Nanobody substitutions against lysine-specific demethylase 6A

Target, lysine-specific demethylase 6A from Polyphaga: MSKTTSRAEDTDDISMTAQELHVLSELDSRQYGFLLLNLPENSKKKALVQKAVKYLQMMVVQARRQQKVQNENEPNNCQMKNISIDPKTWVKLGHFHLLLEDYRKALSAYQMFYKTQAENHWQDTTFLYGLGLVYFHFNAFQW

Starting nanobody, numbered sequentially rather than by an antibody scheme: EVQLVESGGGVVQPGGSLRLSCVASRIGYTIDIMAWYRQTPGNQRDWLATIISPSNKDYADSVKGRFTVSRDNAKNTVYLQMNSLRPEDTALYYCRDLLYDYWGQGTLVTVSS

This is the structural model for those sequences.
Amino acid sequence: MSKTTSRAEDTDDISMTAQELHVLSELDSRQYGFLLLNLPENSKKKALVQKAVKYLQMMVVQARRQQKVQNENEPNNCQMKNISIDPKTWVKLGHFHLLLEDYRKALSAYQMFYKTQAENHWQDTTFLYGLGLVYFHFNAFQW
Amino acid sequence: EVQLVESGGGVVQPGGSLRLSCVASRIGYTIDIMAWYRQTPGNQRDWLATIISPSNKDYADSVKGRFTVSRDNAKNTVYLQMNSLRPEDTALYYCRDLLYDYWGQGTLVTVSS
Repeated sequence: MSKTTSRAEDTDDISMTAQELHVLSELDSRQYGFLLLNLPENSKKKALVQKAVKYLQMMVVQARRQQKVQNENEPNNCQMKNISIDPKTWVKLGHFHLLLEDYRKALSAYQMFYKTQAENHWQDTTFLYGLGLVYFHFNAFQW
Repeated sequence: EVQLVESGGGVVQPGGSLRLSCVASRIGYTIDIMAWYRQTPGNQRDWLATIISPSNKDYADSVKGRFTVSRDNAKNTVYLQMNSLRPEDTALYYCRDLLYDYWGQGTLVTVSS
């Protein structure tokens, strides 16, 4: 008996079909303003994007919790605390939050990508465009 | 950057209770997936509790049944209610944003007669 008794309620068991993964792989900041996820005809795609956000968030949470346990039990595994989260996780979270029109969470994710991609973030055009869209949103709505 | 500020630590006798608070100080930042840790001298930080949502919480076995994590989104604050405190609960207690890896400075809890 592993984690739970009856239901596969955990997010680690969330499965996505090859088609769902393909749809998600095509979503980035460039669809902002064209793909309106909050319209009723897009409810299925919106749910898929929300599912992807939760999946990525749970991968981050689990990585951070496993890092702690391993460091306690094995002092020589100090490098285990540095198990890095794929920087693409952050840019994908940024894009998905932007498309969901959650600008504060999109900003937080894009900033994490910027911090983890020291010199190479300038080469990601969809990141730069998405970050620009978020900053434009906040600048326009501060006044 | 985001600053997390813990408070509520202090000295308490065994069997007593304390409530820790963790407030995010940056305007526009909203707490999301938060956790509590503690650290004794010479040791690494131990995970205690995670709150993903009001209905999705998890606890370390060492504190399950005694500690309760909660949040007040209107105050942008997460709490740790600590009951039935024992001397081995003496530690520096930290809150952490698990998604973006922000930490507070810690608040000291001492359980002593």

All structures and changes in binding were predicted by computation, and none was checked by measurement.

1. The first step combined Arg26→Ser in the nanobody's CDR1 with Tyr100→Ser and Asp101→Ser in CDR3. Arg26 had grazed target Gln111, Tyr100 had rested against target Trp90, Ser108, Ala109 and Met112, and Asp101 had formed a salt bridge with target Arg64. The variant was predicted to fall far short of the starting design. It had no reliable bound structure, plausibly because a ring and a charge pair were lost together.

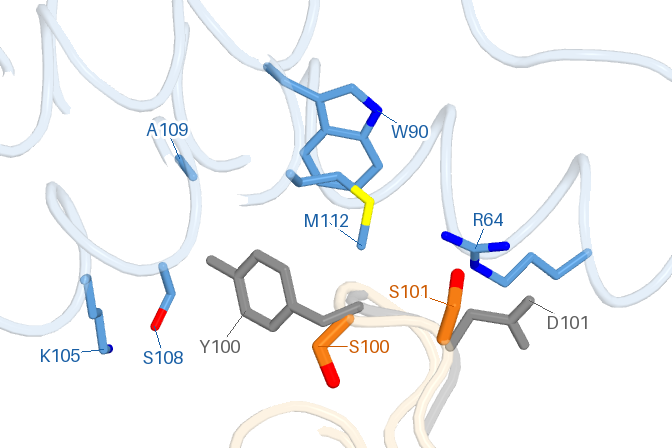
Tyr100→Ser and Asp101→Ser on the earlier pose, with old side chains gray, new ones orange and target residues, including Arg64 and Trp90, blue. The close-ups each come from a single predicted structure, whose polar contacts are dashed; the description keeps to bonds found in a majority of the models.

2. Leu98→Phe, Leu99→Ile and Asp101→Asn changed three CDR3 residues that had all engaged target Arg64, with Leu98 also touching target Val61 and Leu99 touching target Gln57 and Val60. Predicted binding was sharply reduced. The model could not place the variant with confidence. Crowding or the missing negative charge could have been responsible, but the effects were not separable.

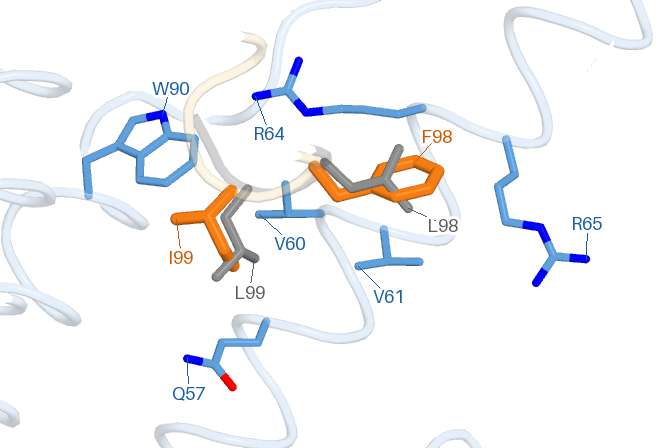
Leu98→Phe and Leu99→Ile on the earlier pose, near target Val60, Val61 and Arg64.

3. Leu99→Phe replaced only the leucine that had lain against target Gln57 and Val60 and shared a backbone hydrogen bond with target Arg64. As modeled, it appeared to impair binding severely. No dependable complex emerged, suggesting that a rigid ring fitted poorly against this helix.

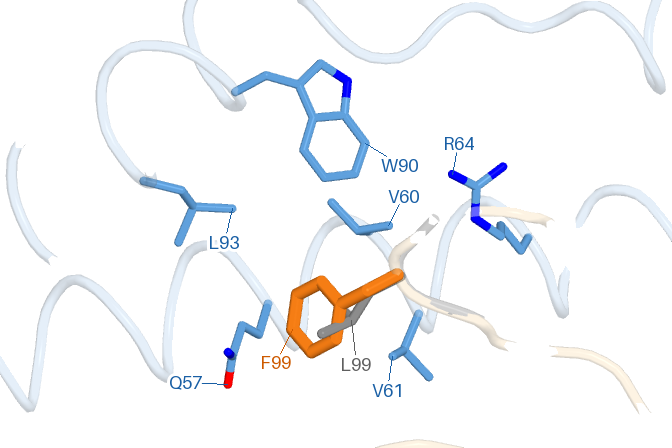
Leu99→Phe on the earlier pose, beside target Gln57, Val60, Trp90 and Leu93.

4. Tyr102→Phe removed the hydroxyl from a CDR3 residue that had only brushed target Lys115. This nanobody was expected to bind far less tightly. Its placement became uncertain, which so marginal a contact did not explain.

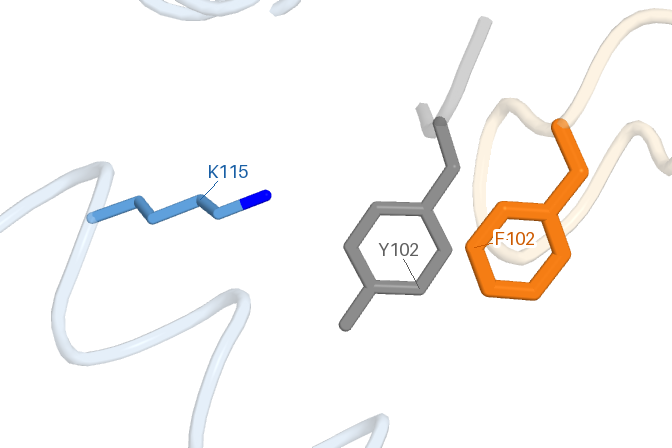
Tyr102→Phe beside target Lys115.

5. Ile33→Val shortened a CDR1 side chain that had leaned on target Gln57 and Val61. The prediction read as a loss in affinity. Val33 still reached Val61 but no longer Gln57, so isoleucine's extra carbon probably helped span the two helical turns.

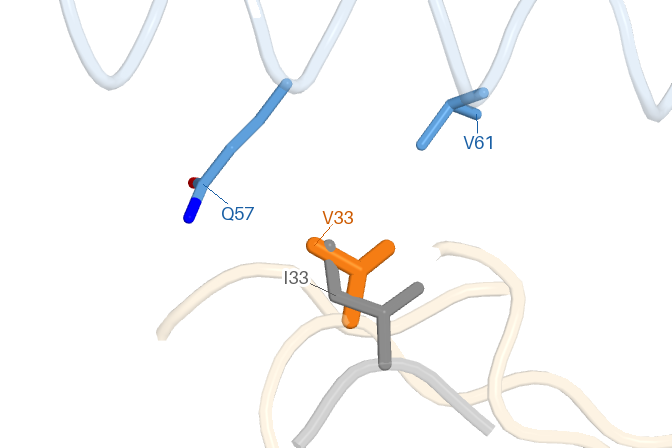
Ile33→Val with target Gln57 and Val61.

6. Tyr100→Val put a small branched residue where the ring had met target Trp90, Ser108, Ala109 and Met112. It made for a much worse predicted binder. No trustworthy pose was found, and valine, although hydrophobic, was probably too short to cover that patch.

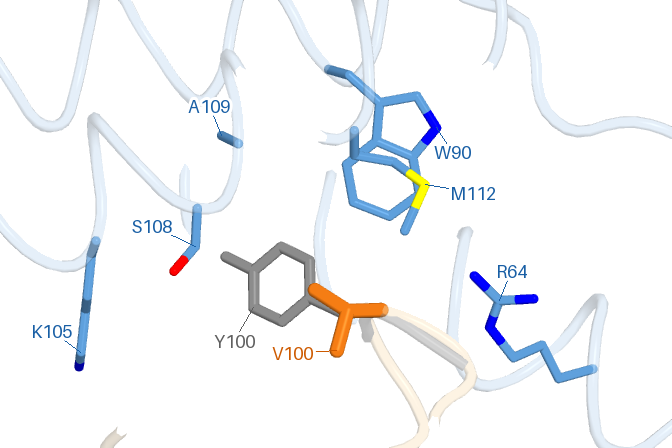
Tyr100→Val on the earlier pose, among target Trp90, Ser108, Ala109 and Met112.

7. Asp32→Glu lengthened the CDR1 acid that had formed a salt bridge with target Lys105. In the prediction it roughly matched the starting design, which remained the current lead. Glu32 kept the bridge and added a hydrogen bond to target Gln57, a gain perhaps offset by the cost of ordering a more flexible side chain.

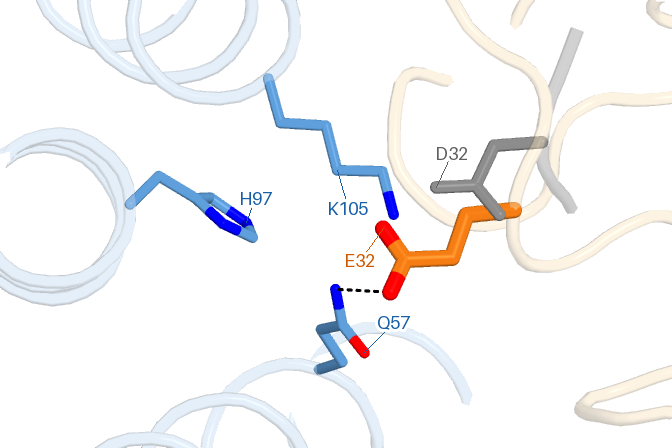
Asp32→Glu with target Gln57, His97 and Lys105.

8. Gly28→Ser, Tyr100→Trp and Asp101→Asn came together. Gly28 in CDR1 had skimmed target Arg104, Tyr100 had occupied the patch around target Trp90, and Asp101 had paired with target Arg64. Computed binding dropped steeply. The complex could not be modeled reliably; a larger ring, a lost charge or a less flexible loop might each have contributed.

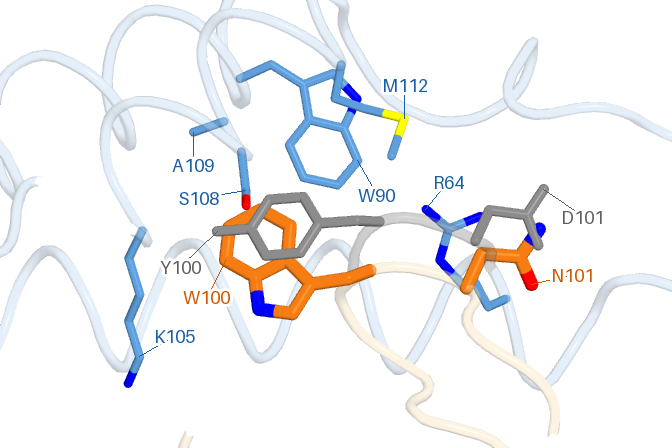
Tyr100→Trp and Asp101→Asn near target Arg64, Trp90 and Met112.

9. Tyr100→Trp was next made alone, at the same contact with target Trp90, Ser108, Ala109 and Met112. It appeared to weaken modeled binding greatly. Again no credible pose resulted, so aromatic character was apparently not enough. The indole may have been too bulky, or the tyrosine hydroxyl may have mattered.

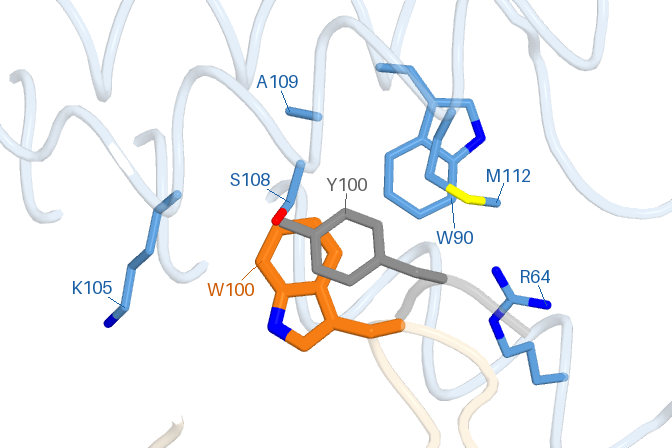
Tyr100→Trp among target Trp90, Ser108, Ala109 and Met112.

10. Arg26→Lys, Asp58→Gly and Leu99→Ala altered all three loops. Arg26 had lightly touched target Gln111, Asp58 in CDR2 had made a salt bridge with target Arg65, and Leu99 had contacted target Gln57 and Val60. The variant was expected to bind much more weakly. Its position was unresolved, possibly because it gave up both a charge pair and hydrophobic packing.

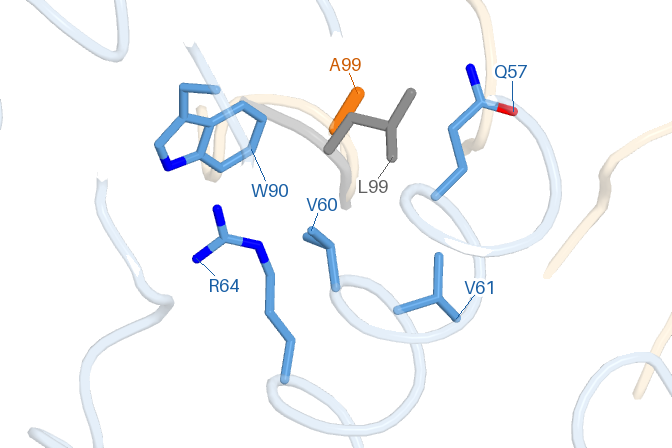
Leu99→Ala on the earlier pose, near target Gln57, Val60 and Trp90.

11. Ser53→Asp added a negative charge at a CDR2 position with no persistent target contact. The prediction pointed to a gain in affinity, and the variant became the current lead. Asp53 made no lasting contact either, so direct interactions did not explain the gain. Longer-range attraction to this lysine- and arginine-rich site was one possibility.

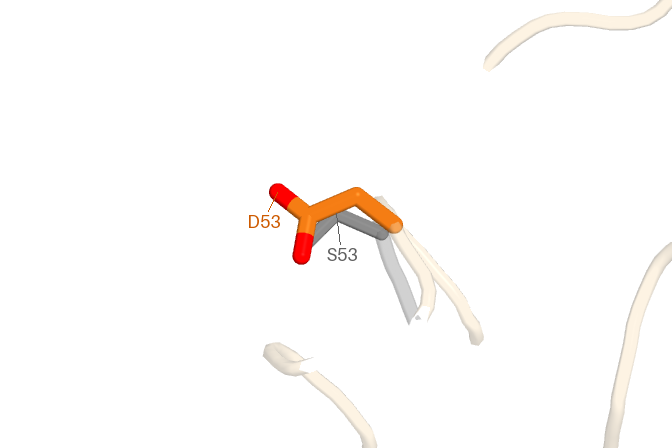
Ser53→Asp, with no target residue close enough to draw.

12. Leu98→Val trimmed the CDR3 residue that, in the current lead, had pressed on target Val61 and shared a backbone hydrogen bond with target Arg64. The result was a far poorer predicted binder. Val98 kept both interactions and also lay against Arg64, but the nanobody shifted. A shorter side chain branching next to the backbone may have preserved local contacts at the expense of the wider fit.

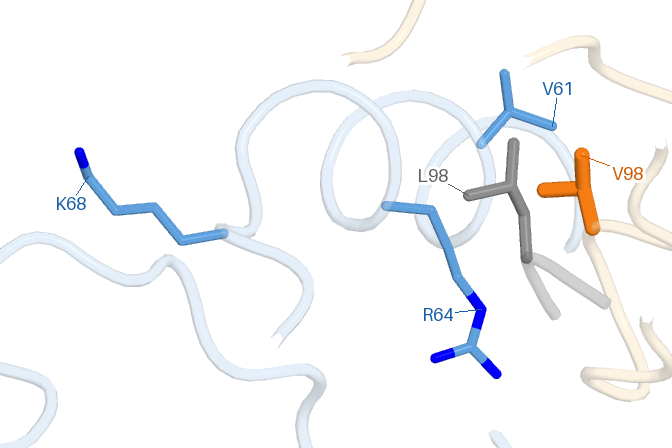
Leu98→Val with target Val61, Arg64 and Lys68.

13. Ser55→Gly and Tyr59→His, at CDR2 positions without stable target contacts, accompanied Leu99→Ile, where leucine had met target Gln57, Val60 and Arg64. The set was predicted to outperform the current lead and was carried forward. Ile99 retained those contacts and also reached target Trp90, while the pose moved and binder Asp58 lost its salt bridge to target Arg65. Isoleucine's shape may have suited the space better, but it was never tried alone and had also been in the unsuccessful set of step 2.

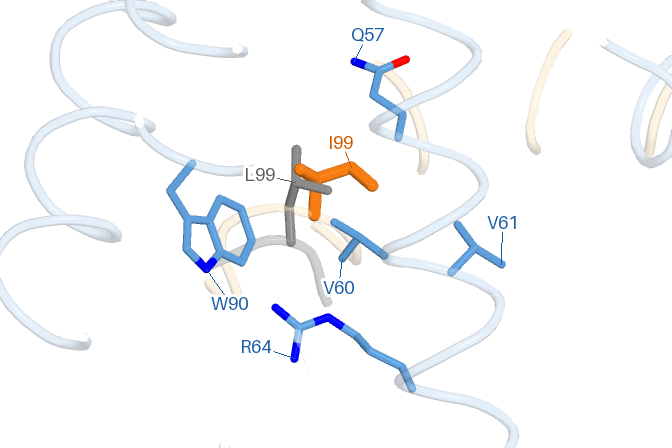
Leu99→Ile among target Gln57, Val60, Arg64 and Trp90.

14. Thr30→Ser, Leu98→Gly and Tyr100→Phe were combined. Thr30 in CDR1 had made a backbone hydrogen bond with target Lys105, and Leu98 had rested on target Val61 and Arg64. Tyr100 by then lay against target Trp90, Lys105, Ser108 and Ala109 and hydrogen-bonded to target His97. Predicted binding was greatly reduced. No convincing complex was obtained; losing the leucine side chain or the tyrosine hydroxyl could have contributed, though neither was isolated.

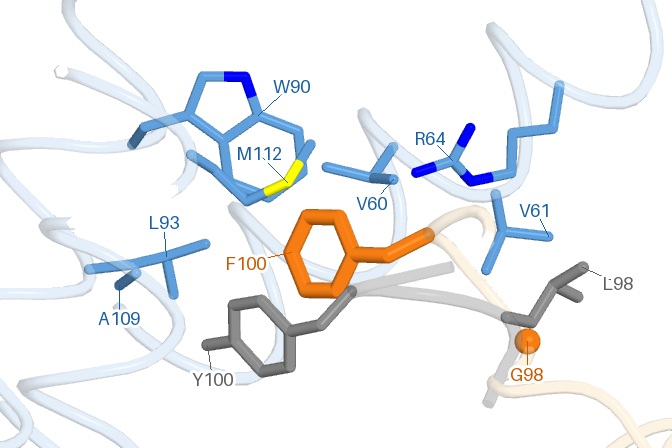
Leu98→Gly and Tyr100→Phe on the earlier pose, near target Val61, Arg64 and Trp90.

15. Tyr29→Glu placed an acid where a CDR1 ring had lain against target Arg104 and Lys105. In the model it appeared to damage binding badly. Glu29 formed a salt bridge with Arg104 and binder Thr30 gained a hydrogen bond to Lys105, but the pose changed and binder Leu98 left target Val61. The new polar contacts apparently did not repay the lost packing.

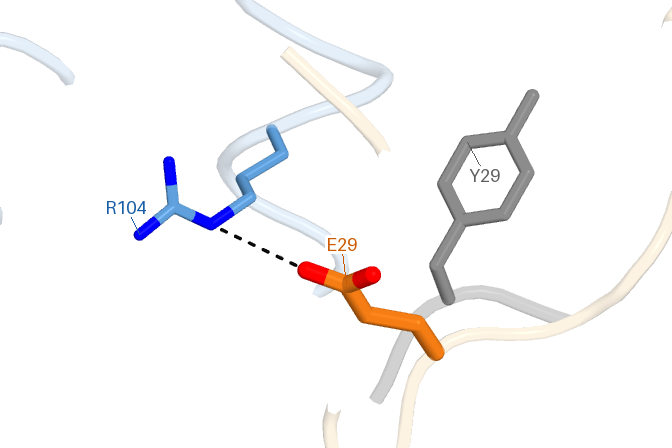
Tyr29→Glu beside target Arg104, with the old binder laid onto the new pose.

16. Lys57→Leu removed a positive charge from a CDR2 position that had held no consistent target contact. This nanobody was expected to bind more tightly, and it became the current lead. Leu57 also lacked a steady partner, leaving the gain unexplained by contacts. As in step 11, a lower net charge might have suited the basic target surface.

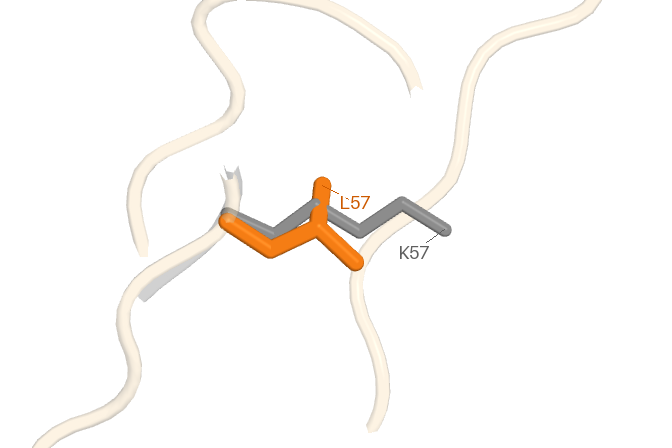
Lys57→Leu, with no target residue near enough to show.

17. Tyr100→Arg replaced the ring that had nestled against target Trp90, Lys105, Ser108 and Ala109 and hydrogen-bonded to target His97. The computed verdict was a large loss in affinity. The variant could not be positioned reliably. A flexible cation was probably a poor replacement for a flat ring, especially beside Lys105.

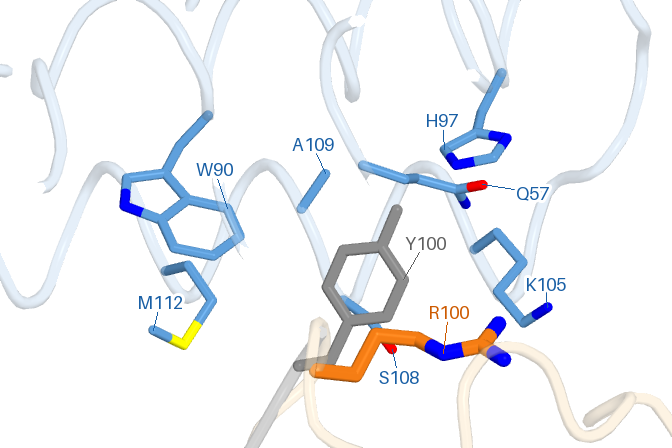
Tyr100→Arg on the earlier pose, near target Trp90, His97 and Lys105.

18. Asp58→Ala removed a CDR2 acid that by then only grazed target Arg65. It made for a much weaker binder in the prediction. Ala58 had no stable contact, and the nanobody moved. Binder Asp32 gained bonds to target Gln57 and Lys105, and binder Tyr100 reached target Met112, but binder Arg26 and Ile27 lost their hold on target Arg104. The acid may have helped orient the nanobody through its charge.

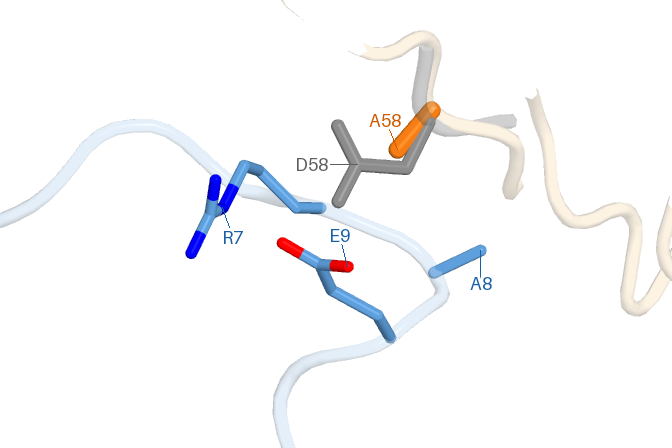
Asp58→Ala with target Arg7, Ala8 and Glu9, the old binder laid onto the new pose.

The best design came from step 16 and was predicted to bind far better than the start. It carried Ser53→Asp, Ser55→Gly, Lys57→Leu, Tyr59→His and Leu99→Ile, and its interface was modeled with confidence.

Final sequence: EVQLVESGGGVVQPGGSLRLSCVASRIGYTIDIMAWYRQTPGNQRDWLATIIDPGNLDHADSVKGRFTVSRDNAKNTVYLQMNSLRPEDTALYYCRDLIYDYWGQGTLVTVSS

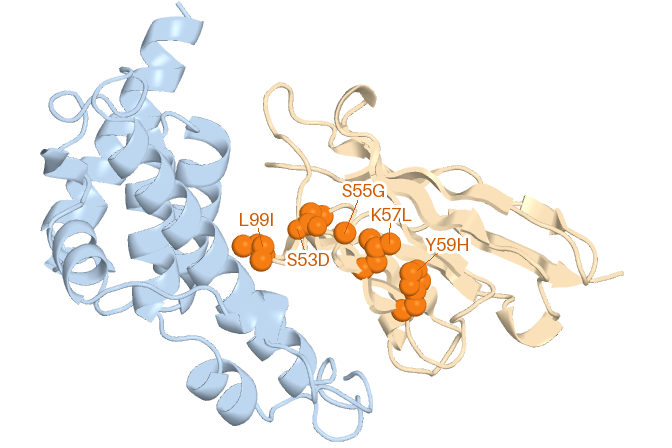
The final complex, with the target pale blue, the binder pale orange and side chains that differ from the start as orange spheres.

The predictions favored an interface built on a closely fitted CDR3. Leu98 covered target Val61 and Arg64, and a medium aliphatic residue at 99, leucine or isoleucine, met target Gln57 and Val60; both positions made backbone hydrogen bonds with Arg64. Position 100 favored tyrosine over every replacement tried, with its ring by target Trp90 and a hydrogen bond to target His97. Asp101 lay against Arg64 but was never varied alone, while Tyr102, which fared badly without its hydroxyl, ended up hydrogen-bonded to target Ser108.

Around that core, the models favored Tyr29 against target Lys105, Ile33 across target Gln57 and Val61, and backbone hydrogen bonds linking Ile27 and Thr30 to target Arg104 and Lys105. In CDR2, where Ile52 touched target Met58, they preferred acids at 53 and 58 and leucine over lysine at 57, and every predicted gain included a change in this loop away from direct contact. They disfavored shrinking the packed side chains, putting larger rings at 99 or 100, and trading the ring at 29 for a salt bridge.